Biochemist: An arginine on a loop marks our site on the target, a c-type cytochrome from Hydrogenophaga sp.

The target is: MKTTAPLSLALLTALLAGPAAASWNLALDKDCLACHGTPPRGDAPTIERLAKRSEGLRGNEEKIRQEAQKLRSRHDAVAHSQLSQADAERLVRWLADGAK

The starting antibody Fv is: VH: EVKLEESGGGLVQPGGSMKLSCVASGFNLSTQFMNWVRQSPEKGLEWVAEILIKGLKYGTHYAESVKGRFTISRDDSKSSVYLQMNNLRPEDTGIYYCTRLGLTDKGYWGQGTLVTVSA VL: DIVLTQSPASLAVSLGQRATISCRASESVKVGIFYLVNWFQQKPGQPPKLLIYSNNKLRSGVPARFSGSGSGTDFSLNIHPMEEDDIAMYFCQQTYGITVTFGGGTKLEIK

The predicted pose of the binder on its target:
Amino acid sequence: MKTTAPLSLALLTALLAGPAAASWNLALDKDCLACHGTPPRGDAPTIERLAKRSEGLRGNEEKIRQEAQKLRSRHDAVAHSQLSQADAERLVRWLADGAK
Amino acid sequence: EVKLEESGGGLVQPGGSMKLSCVASGFNLSTQFMNWVRQSPEKGLEWVAEILIKGLKYGTHYAESVKGRFTISRDDSKSSVYLQMNNLRPEDTGIYYCTRLGLTDKGYWGQGTLVTVSA
Amino acid sequence: DIVLTQSPASLAVSLGQRATISCRASESVKVGIFYLVNWFQQKPGQPPKLLIYSNNKLRSGVPARFSGSGSGTDFSLNIHPMEEDDIAMYFCQQTYGITVTFGGGTKLEIK
């Protein structure tokens, strides 16, 4: 038991796995880019425009949770209502951080 | 199991009309954009039309070659998509596929229905 | 419309060797970190079958000898090692624009 393996190396490799790629993949897997791609469908804003609109939420976890609840309540796309609260919060937080 | 089954193809004279149907099963059609794609030896694979979902007001898009002649529609309660084709031309000849084109691995194609436009 | 120029039109490859098929887009197909280019296989009398989506993502159930790569406007499908089951037509497709377009196809044969 005891592992005296270099924890710092394991932590460095974990830090190389960026959450931005996971959030882009979440947006792809949840069909967000079908409407919010470039060019967008209908009146849907692009991801970049959503990120701009969300700047004021950055770092405010209560407002992020509230905005995620509002996202899940939208009736204009079934993809919104099928998001879990956790996934909706991840997407809103990602947008608030600039969708990088 | 996802299935898309096209029907309604056949032989038609130039200037005629034909309506294709596609019945979907194994997924909720109402959540998916749906498309028609055709294939011919001369032109290869050619996208024809797209219909969006209710939340996007069932918006439609058409290839320039079929605008004004073809109308895509859907009836989500019957899990069906349709393609009304008017003023048909010989260059509309081909196998017509009903497709759930997607950005992920969930894209599906039917077996196709043959449309032949010939005098 | 985004034109996809596929090359070669026909390719013969020995069993066990690498087949490489190219697809060039006339304009950007990038959304965020993704290039929205797909690859299809089609055998006679069958509809196209998706192999690769979003440039380099292997569809579930497709053998690992198929791979996609590319960036900018230049994309490739690789098959290694080549097997008899891989004799087919191959098409690239872009789903970036509202008008979906396809490459002209590549006939792949055993040399």

Structural biologist: All structures and outcomes here are computed, with effects judged by comparing predicted interfaces rather than by measurement. Numbering is sequential along each chain. We call antibody residues heavy or light; the others are the target's.

Biochemist: The first trial combines heavy F33D, heavy L103V and light Y96W. Heavy Phe33 contacts Ala34, Cys35 and Arg41, heavy Leu103 contacts Leu33, and light Tyr96 rests on Thr38, hydrogen-bonding its backbone. Does this variant bind less well?

Structural biologist: Yes, far less well in the prediction. No reliable pose emerges, so contacts cannot identify the cause.

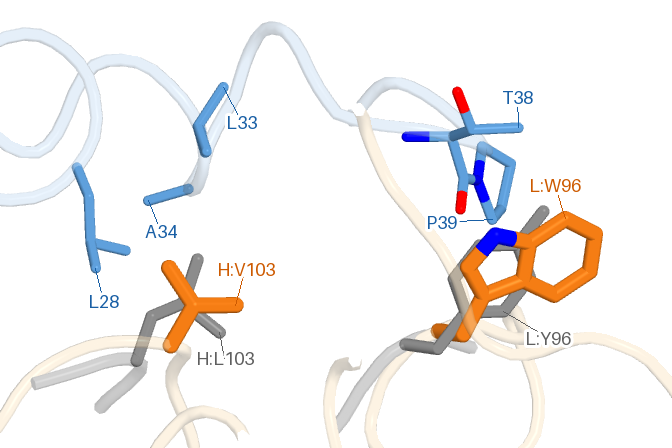
Heavy L103V and light Y96W, old side chains gray and new orange, with target Leu28, Leu33, Ala34, Thr38 and Pro39 in blue. The close-ups each come from a single predicted structure, whose polar contacts are dashed; a bond that most other predictions lack is treated as absent in the text.

Biochemist: Does light Y96K, replacing that same tyrosine on Thr38, leave binding unchanged?

Structural biologist: No, predicted binding goes up, making this the running best. The lysine only grazes Thr38 and Pro39, and light Ile98 leaves Arg41, so the contacts don't explain the gain.

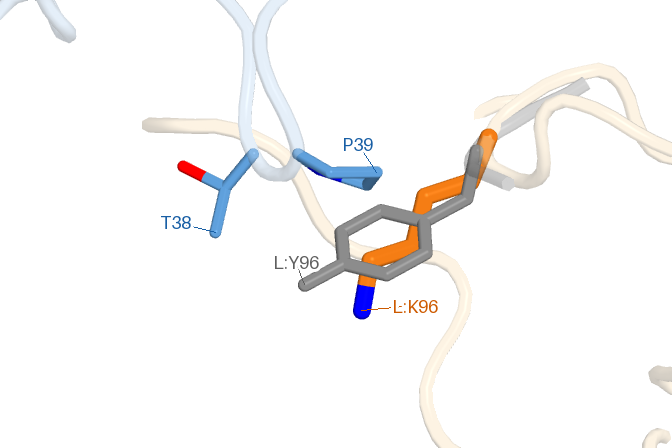
Light Y96K with target Thr38 and Pro39.

Biochemist: Heavy Thr31 touches Val78, heavy Glu50 salt-bridges Arg41, and light Ser54 grazes Leu28. Which way do heavy T31N, heavy E50Q and light S54M shift affinity?

Structural biologist: Downward; predicted affinity drops. The asparagine keeps Val78 and the methionine meets Leu28, but the glutamine only hydrogen-bonds Arg41, and light Lys57 loses its hydrogen bond to Asn25. The missing charge pair may contribute.

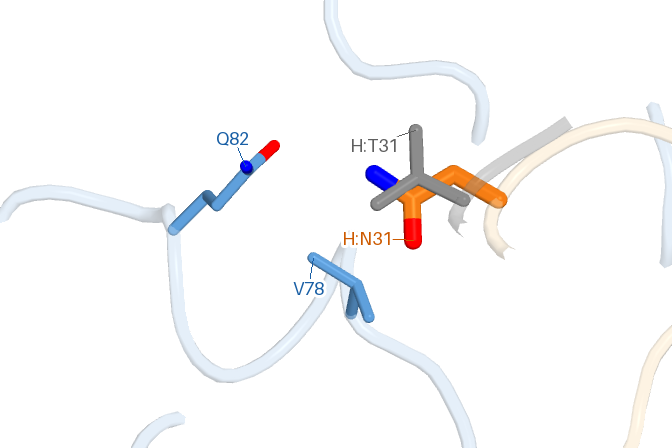
Heavy T31N with target Val78 and Gln82.

Biochemist: Heavy Leu103 lies against Leu33. Does heavy L103P tighten or loosen the modelled complex?

Structural biologist: It loosens it. The proline contacts Leu28 instead, and heavy Lys106 gains a salt bridge to Asp31. Uncovering hydrophobic Leu33 may cost more than these repay.

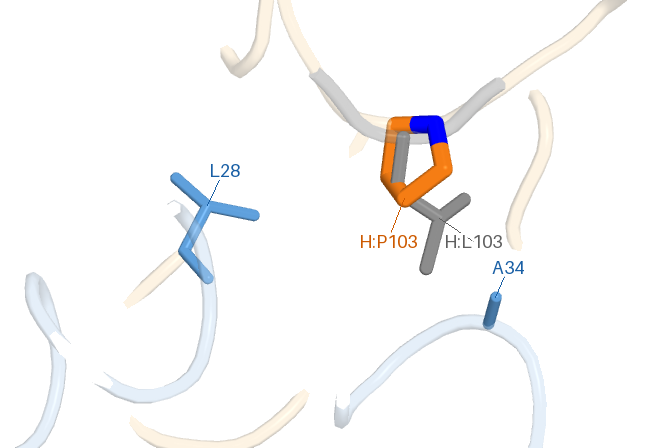
Heavy L103P with target Leu28 and Ala34, the old binder overlaid on the new pose.

Biochemist: Heavy Leu56 brushes Cys35 and Asp76, light Ser54 brushes Leu28, and light Gly97 brushes Arg41. Are heavy L56Y, light S54W and light G97T likely to make the antibody stickier?

Structural biologist: No, it is predicted to be far less sticky, with no dependable pose. Every replacement is larger, so crowding is possible.

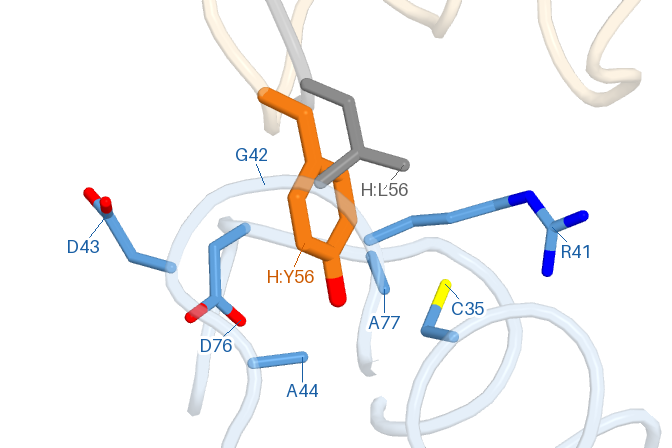
Heavy L56Y with target Cys35, Arg41 through Ala44, Asp76 and Ala77.

Biochemist: Heavy Glu50 and heavy Leu52 engage Arg41, while heavy Gly55 skims Asp76. Does a variant with heavy E50W, L52I and G55V bind less well than the running best?

Structural biologist: Yes, predicted binding is far weaker, and its placement is uncertain. Swapping the arginine's charge partner for a bulky ring is a plausible cause, though not isolated here.

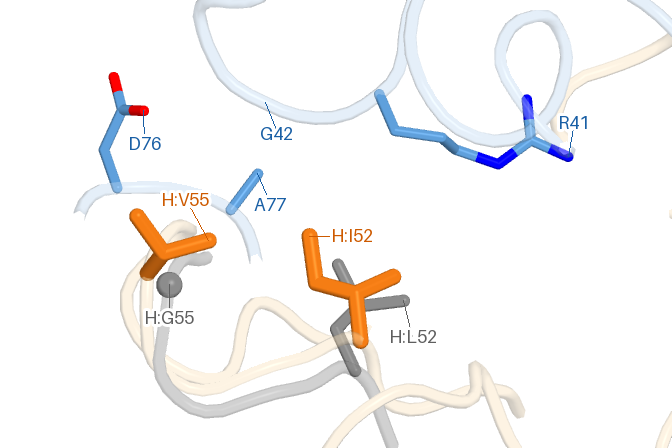
Heavy G55V and L52I with target Arg41, Gly42, Asp76 and Ala77.

Biochemist: Does heavy E50Q alone, at the Arg41 salt bridge, leave binding unchanged?

Structural biologist: No, computed binding goes down. A hydrogen bond replaces the bridge, while heavy Lys106 pairs with Asp31 and light Lys96 settles on Thr38. Glutamine has nearly glutamate's shape, so the negative charge probably matters.

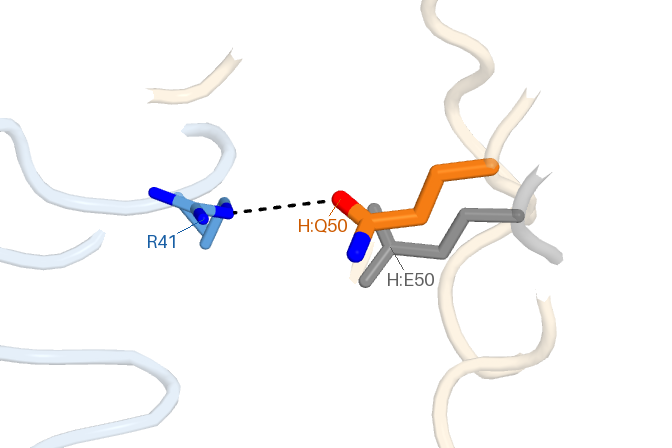
Heavy E50Q with target Arg41.

Biochemist: Heavy Asn28 and light Leu36 lack steady target contacts, and heavy Leu103 touches Leu33. Predict how heavy N28T, heavy L103P and light L36F shift affinity.

Structural biologist: Upward; expected affinity rises, and all three carry forward. Light Phe36 covers Leu28 and Leu33, the proline grazes Leu28, the threonine finds no steady partner, and heavy Ile53 reaches Ala77. Since the proline alone hurt, the new ring may compensate by covering the leucine it abandons, although this trial cannot assign credit.

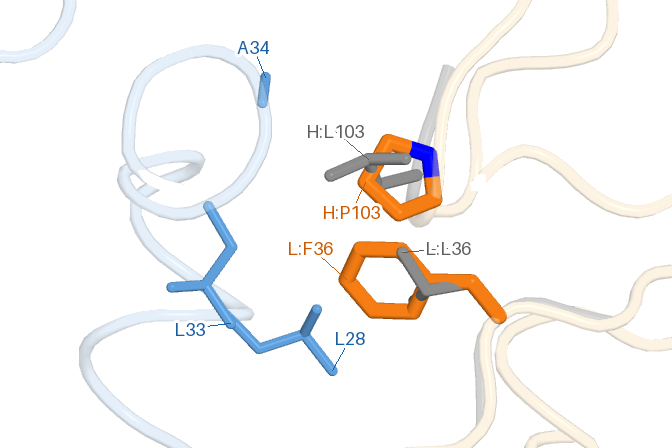
Heavy L103P and light L36F with target Leu28, Leu33 and Ala34, the old binder overlaid on the new pose.

Biochemist: Heavy Thr31 touches Val78, heavy Phe33 touches Cys35 and Arg41, and light Ile33 touches Ala21 and Trp24. Do heavy T31A, heavy F33L and light I33P tighten or loosen the complex?

Structural biologist: They tighten the modelled complex, giving a new running best. The alanine contacts Val78 and Ala79, the leucine Ala34 and Cys35, and the proline Trp24. Heavy Glu50 adds packing against Arg41, and heavy Leu56 against Cys35 and Ala44, while heavy Ile53 leaves Ala77. Together, the smaller side chains may let the surfaces sit closer.

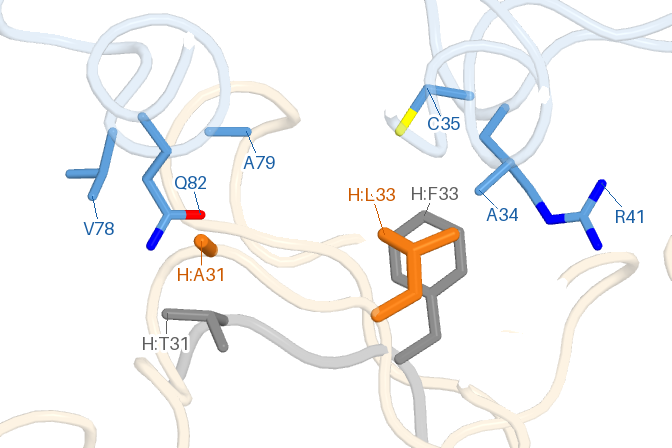
Heavy F33L and T31A with target Ala34, Cys35, Arg41, Val78, Ala79 and Gln82.

Biochemist: Heavy Lys54 grazes Asp76, heavy Gly55 hydrogen-bonds it backbone to backbone, and heavy Thr104 rests on Leu28 and Asp31. Are heavy K54R, G55A and T104S likely to make the antibody stickier?

Structural biologist: No, predicted binding is about the same. The arginine contacts Asp76, and the alanine keeps the backbone bond while touching Asp76 and Ala77. The serine hydrogen-bonds Asp31, but it and light Phe36 lose Leu28. Gains and losses may balance.

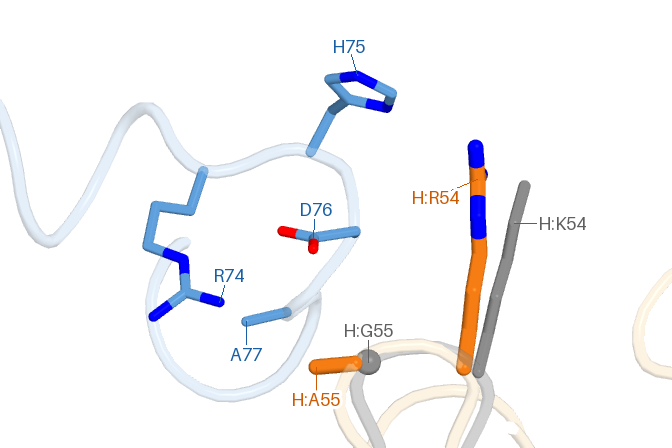
Heavy G55A and K54R with target Arg74, His75, Asp76 and Ala77.

Biochemist: Heavy Ser30 skims Val78. Does heavy S30G, with heavy K54R beside Asp76 and heavy T104S at Leu28 and Asp31, bind less well than the running best?

Structural biologist: No, about as well in the model. The glycine skims Val78, the arginine brushes His75 and Asp76, and the serine hydrogen-bonds Asp31, perhaps offsetting the packing that it and light Phe36 again lose at Leu28.

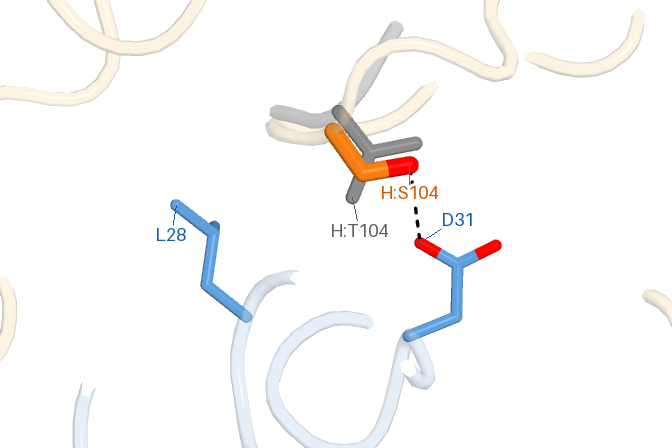
Heavy T104S with target Leu28 and Asp31.

Biochemist: Does heavy K54R alone, where the lysine grazes Asp76, leave binding unchanged?

Structural biologist: Yes, essentially unchanged in the prediction. The arginine hydrogen-bonds the His75 backbone, which may be worth little more than bonding to water.

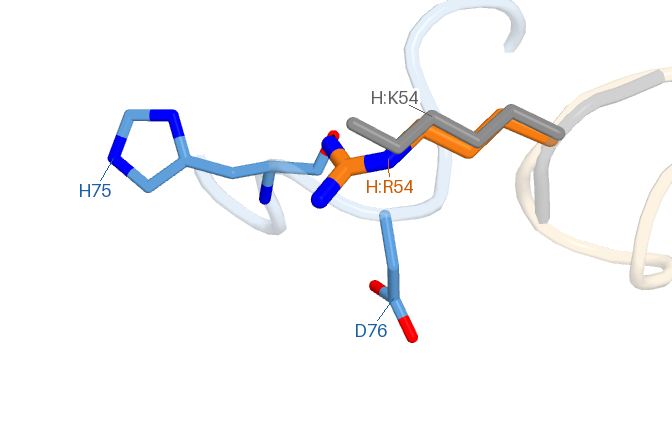
Heavy K54R with target His75 and Asp76.

Biochemist: Which way does heavy T104S alone shift affinity, given the threonine's contact with Leu28 and Asp31?

Structural biologist: Neither way; predicted affinity stays about level, and the running best stands. The serine's hydrogen bond to Asp31 may compensate for the missing methyl group and for light Phe36 leaving Leu28.

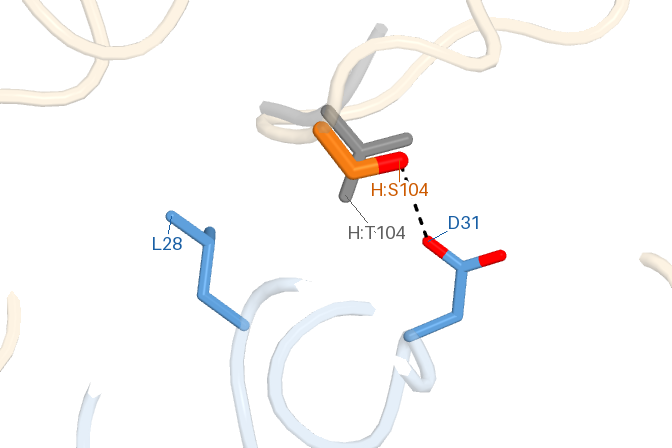
Heavy T104S with target Leu28 and Asp31.

Biochemist: Heavy Ala31 contacts Val78 and Ala79, light Lys57 contacts Leu28, and light Lys96 contacts Thr38. Do heavy A31S, light K57V and light K96R tighten or loosen the complex?

Structural biologist: They loosen the modelled complex greatly. The serine keeps only Val78, the valine has no steady partner, and heavy Leu56 loses Ala44. The arginine holds Thr38, hydrogen-bonding its backbone, and heavy Ile53 regains Ala77, but the lost packing may outweigh that.

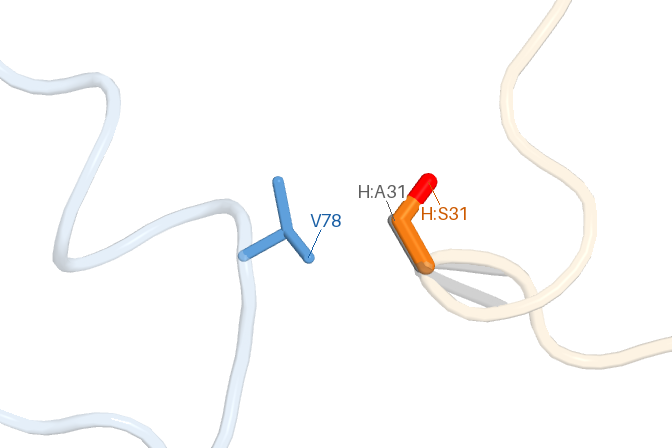
Heavy A31S with target Val78, the old binder overlaid on the new pose.

Biochemist: Heavy Lys106 grazes Asp29, light Phe34 spans Trp24, Asn25, Leu28 and Leu33, and light Ser54 grazes Leu28. Are heavy K106R, light F34E and light S54V likely to make the antibody stickier?

Structural biologist: No, less sticky by prediction. The arginine salt-bridges Asp29 and Asp31 and the valine meets Leu28, but the glutamate keeps only Leu28. Heavy-chain contacts with Ala79, Ala44 and Leu28 also disappear. Replacing a ring with a charge on a hydrophobic patch is the likeliest cost.

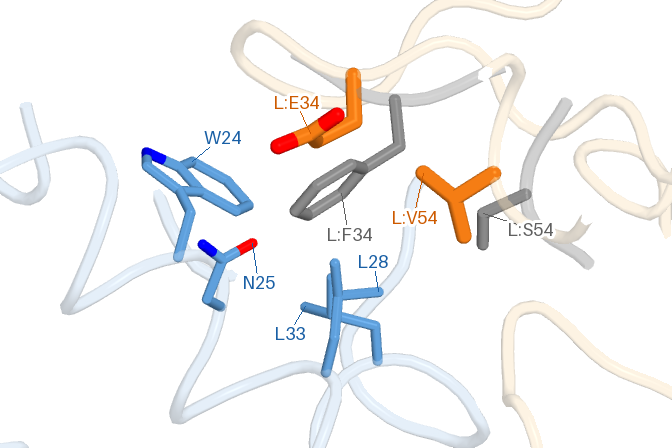
Light F34E and S54V with target Trp24, Asn25, Leu28 and Leu33.

Biochemist: Heavy Glu50 pairs with Arg41, light Pro33 rests on Trp24, and light Ser54 skims Leu28. Does a variant with heavy E50G, light P33H and light S54K bind less well?

Structural biologist: Yes, far less well in the model, which finds no trustworthy pose. Losing the glutamate may contribute, as may the other mutations.

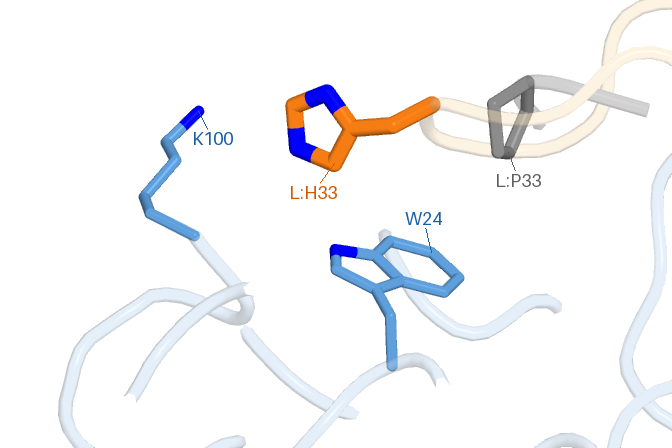
Light P33H with target Trp24 and Lys100.

Biochemist: Which design is best overall?

Structural biologist: The one carrying heavy N28T, T31A, F33L and L103P with light I33P, L36F and Y96K. It is predicted to bind far better than the start, through a confidently modelled interface.

Its sequence is: VH: EVKLEESGGGLVQPGGSMKLSCVASGFTLSAQLMNWVRQSPEKGLEWVAEILIKGLKYGTHYAESVKGRFTISRDDSKSSVYLQMNNLRPEDTGIYYCTRLGPTDKGYWGQGTLVTVSA VL: DIVLTQSPASLAVSLGQRATISCRASESVKVGPFYFVNWFQQKPGQPPKLLIYSNNKLRSGVPARFSGSGSGTDFSLNIHPMEEDDIAMYFCQQTKGITVTFGGGTKLEIK

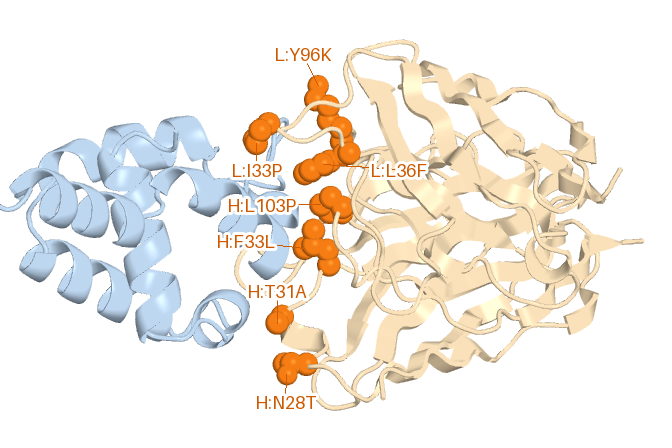
The final complex, target pale blue and antibody pale orange, with side chains that differ from the start as orange spheres.

Biochemist: What does this target want from a binder?

Structural biologist: The predictions favor a negative charge at heavy Glu50 facing Arg41, with nonpolar heavy Leu52, heavy Leu56 and light Ile98 around that arginine. They favor hydrophobic cover for Trp24, Leu28 and Leu33, supplied by aromatic light Phe34 and light Phe36 with light Pro33 and heavy Pro103. Compact heavy Ala31 and heavy Leu33 appear to suit Val78 and Cys35 respectively, though they arrive as part of a group, and lysine is preferred to tyrosine at light position 96. In the final model, heavy Thr28 also hydrogen-bonds Gln82, heavy Gly55 bonds the Asp76 backbone, and heavy Lys57 pairs with Asp43.

Conservative swaps at heavy positions 54 and 104 make little predicted difference. The predictions argue against removing the glutamate or leaving target Leu33 less covered and, less certainly, against putting acids on hydrophobic patches or enlarging several contact residues at once.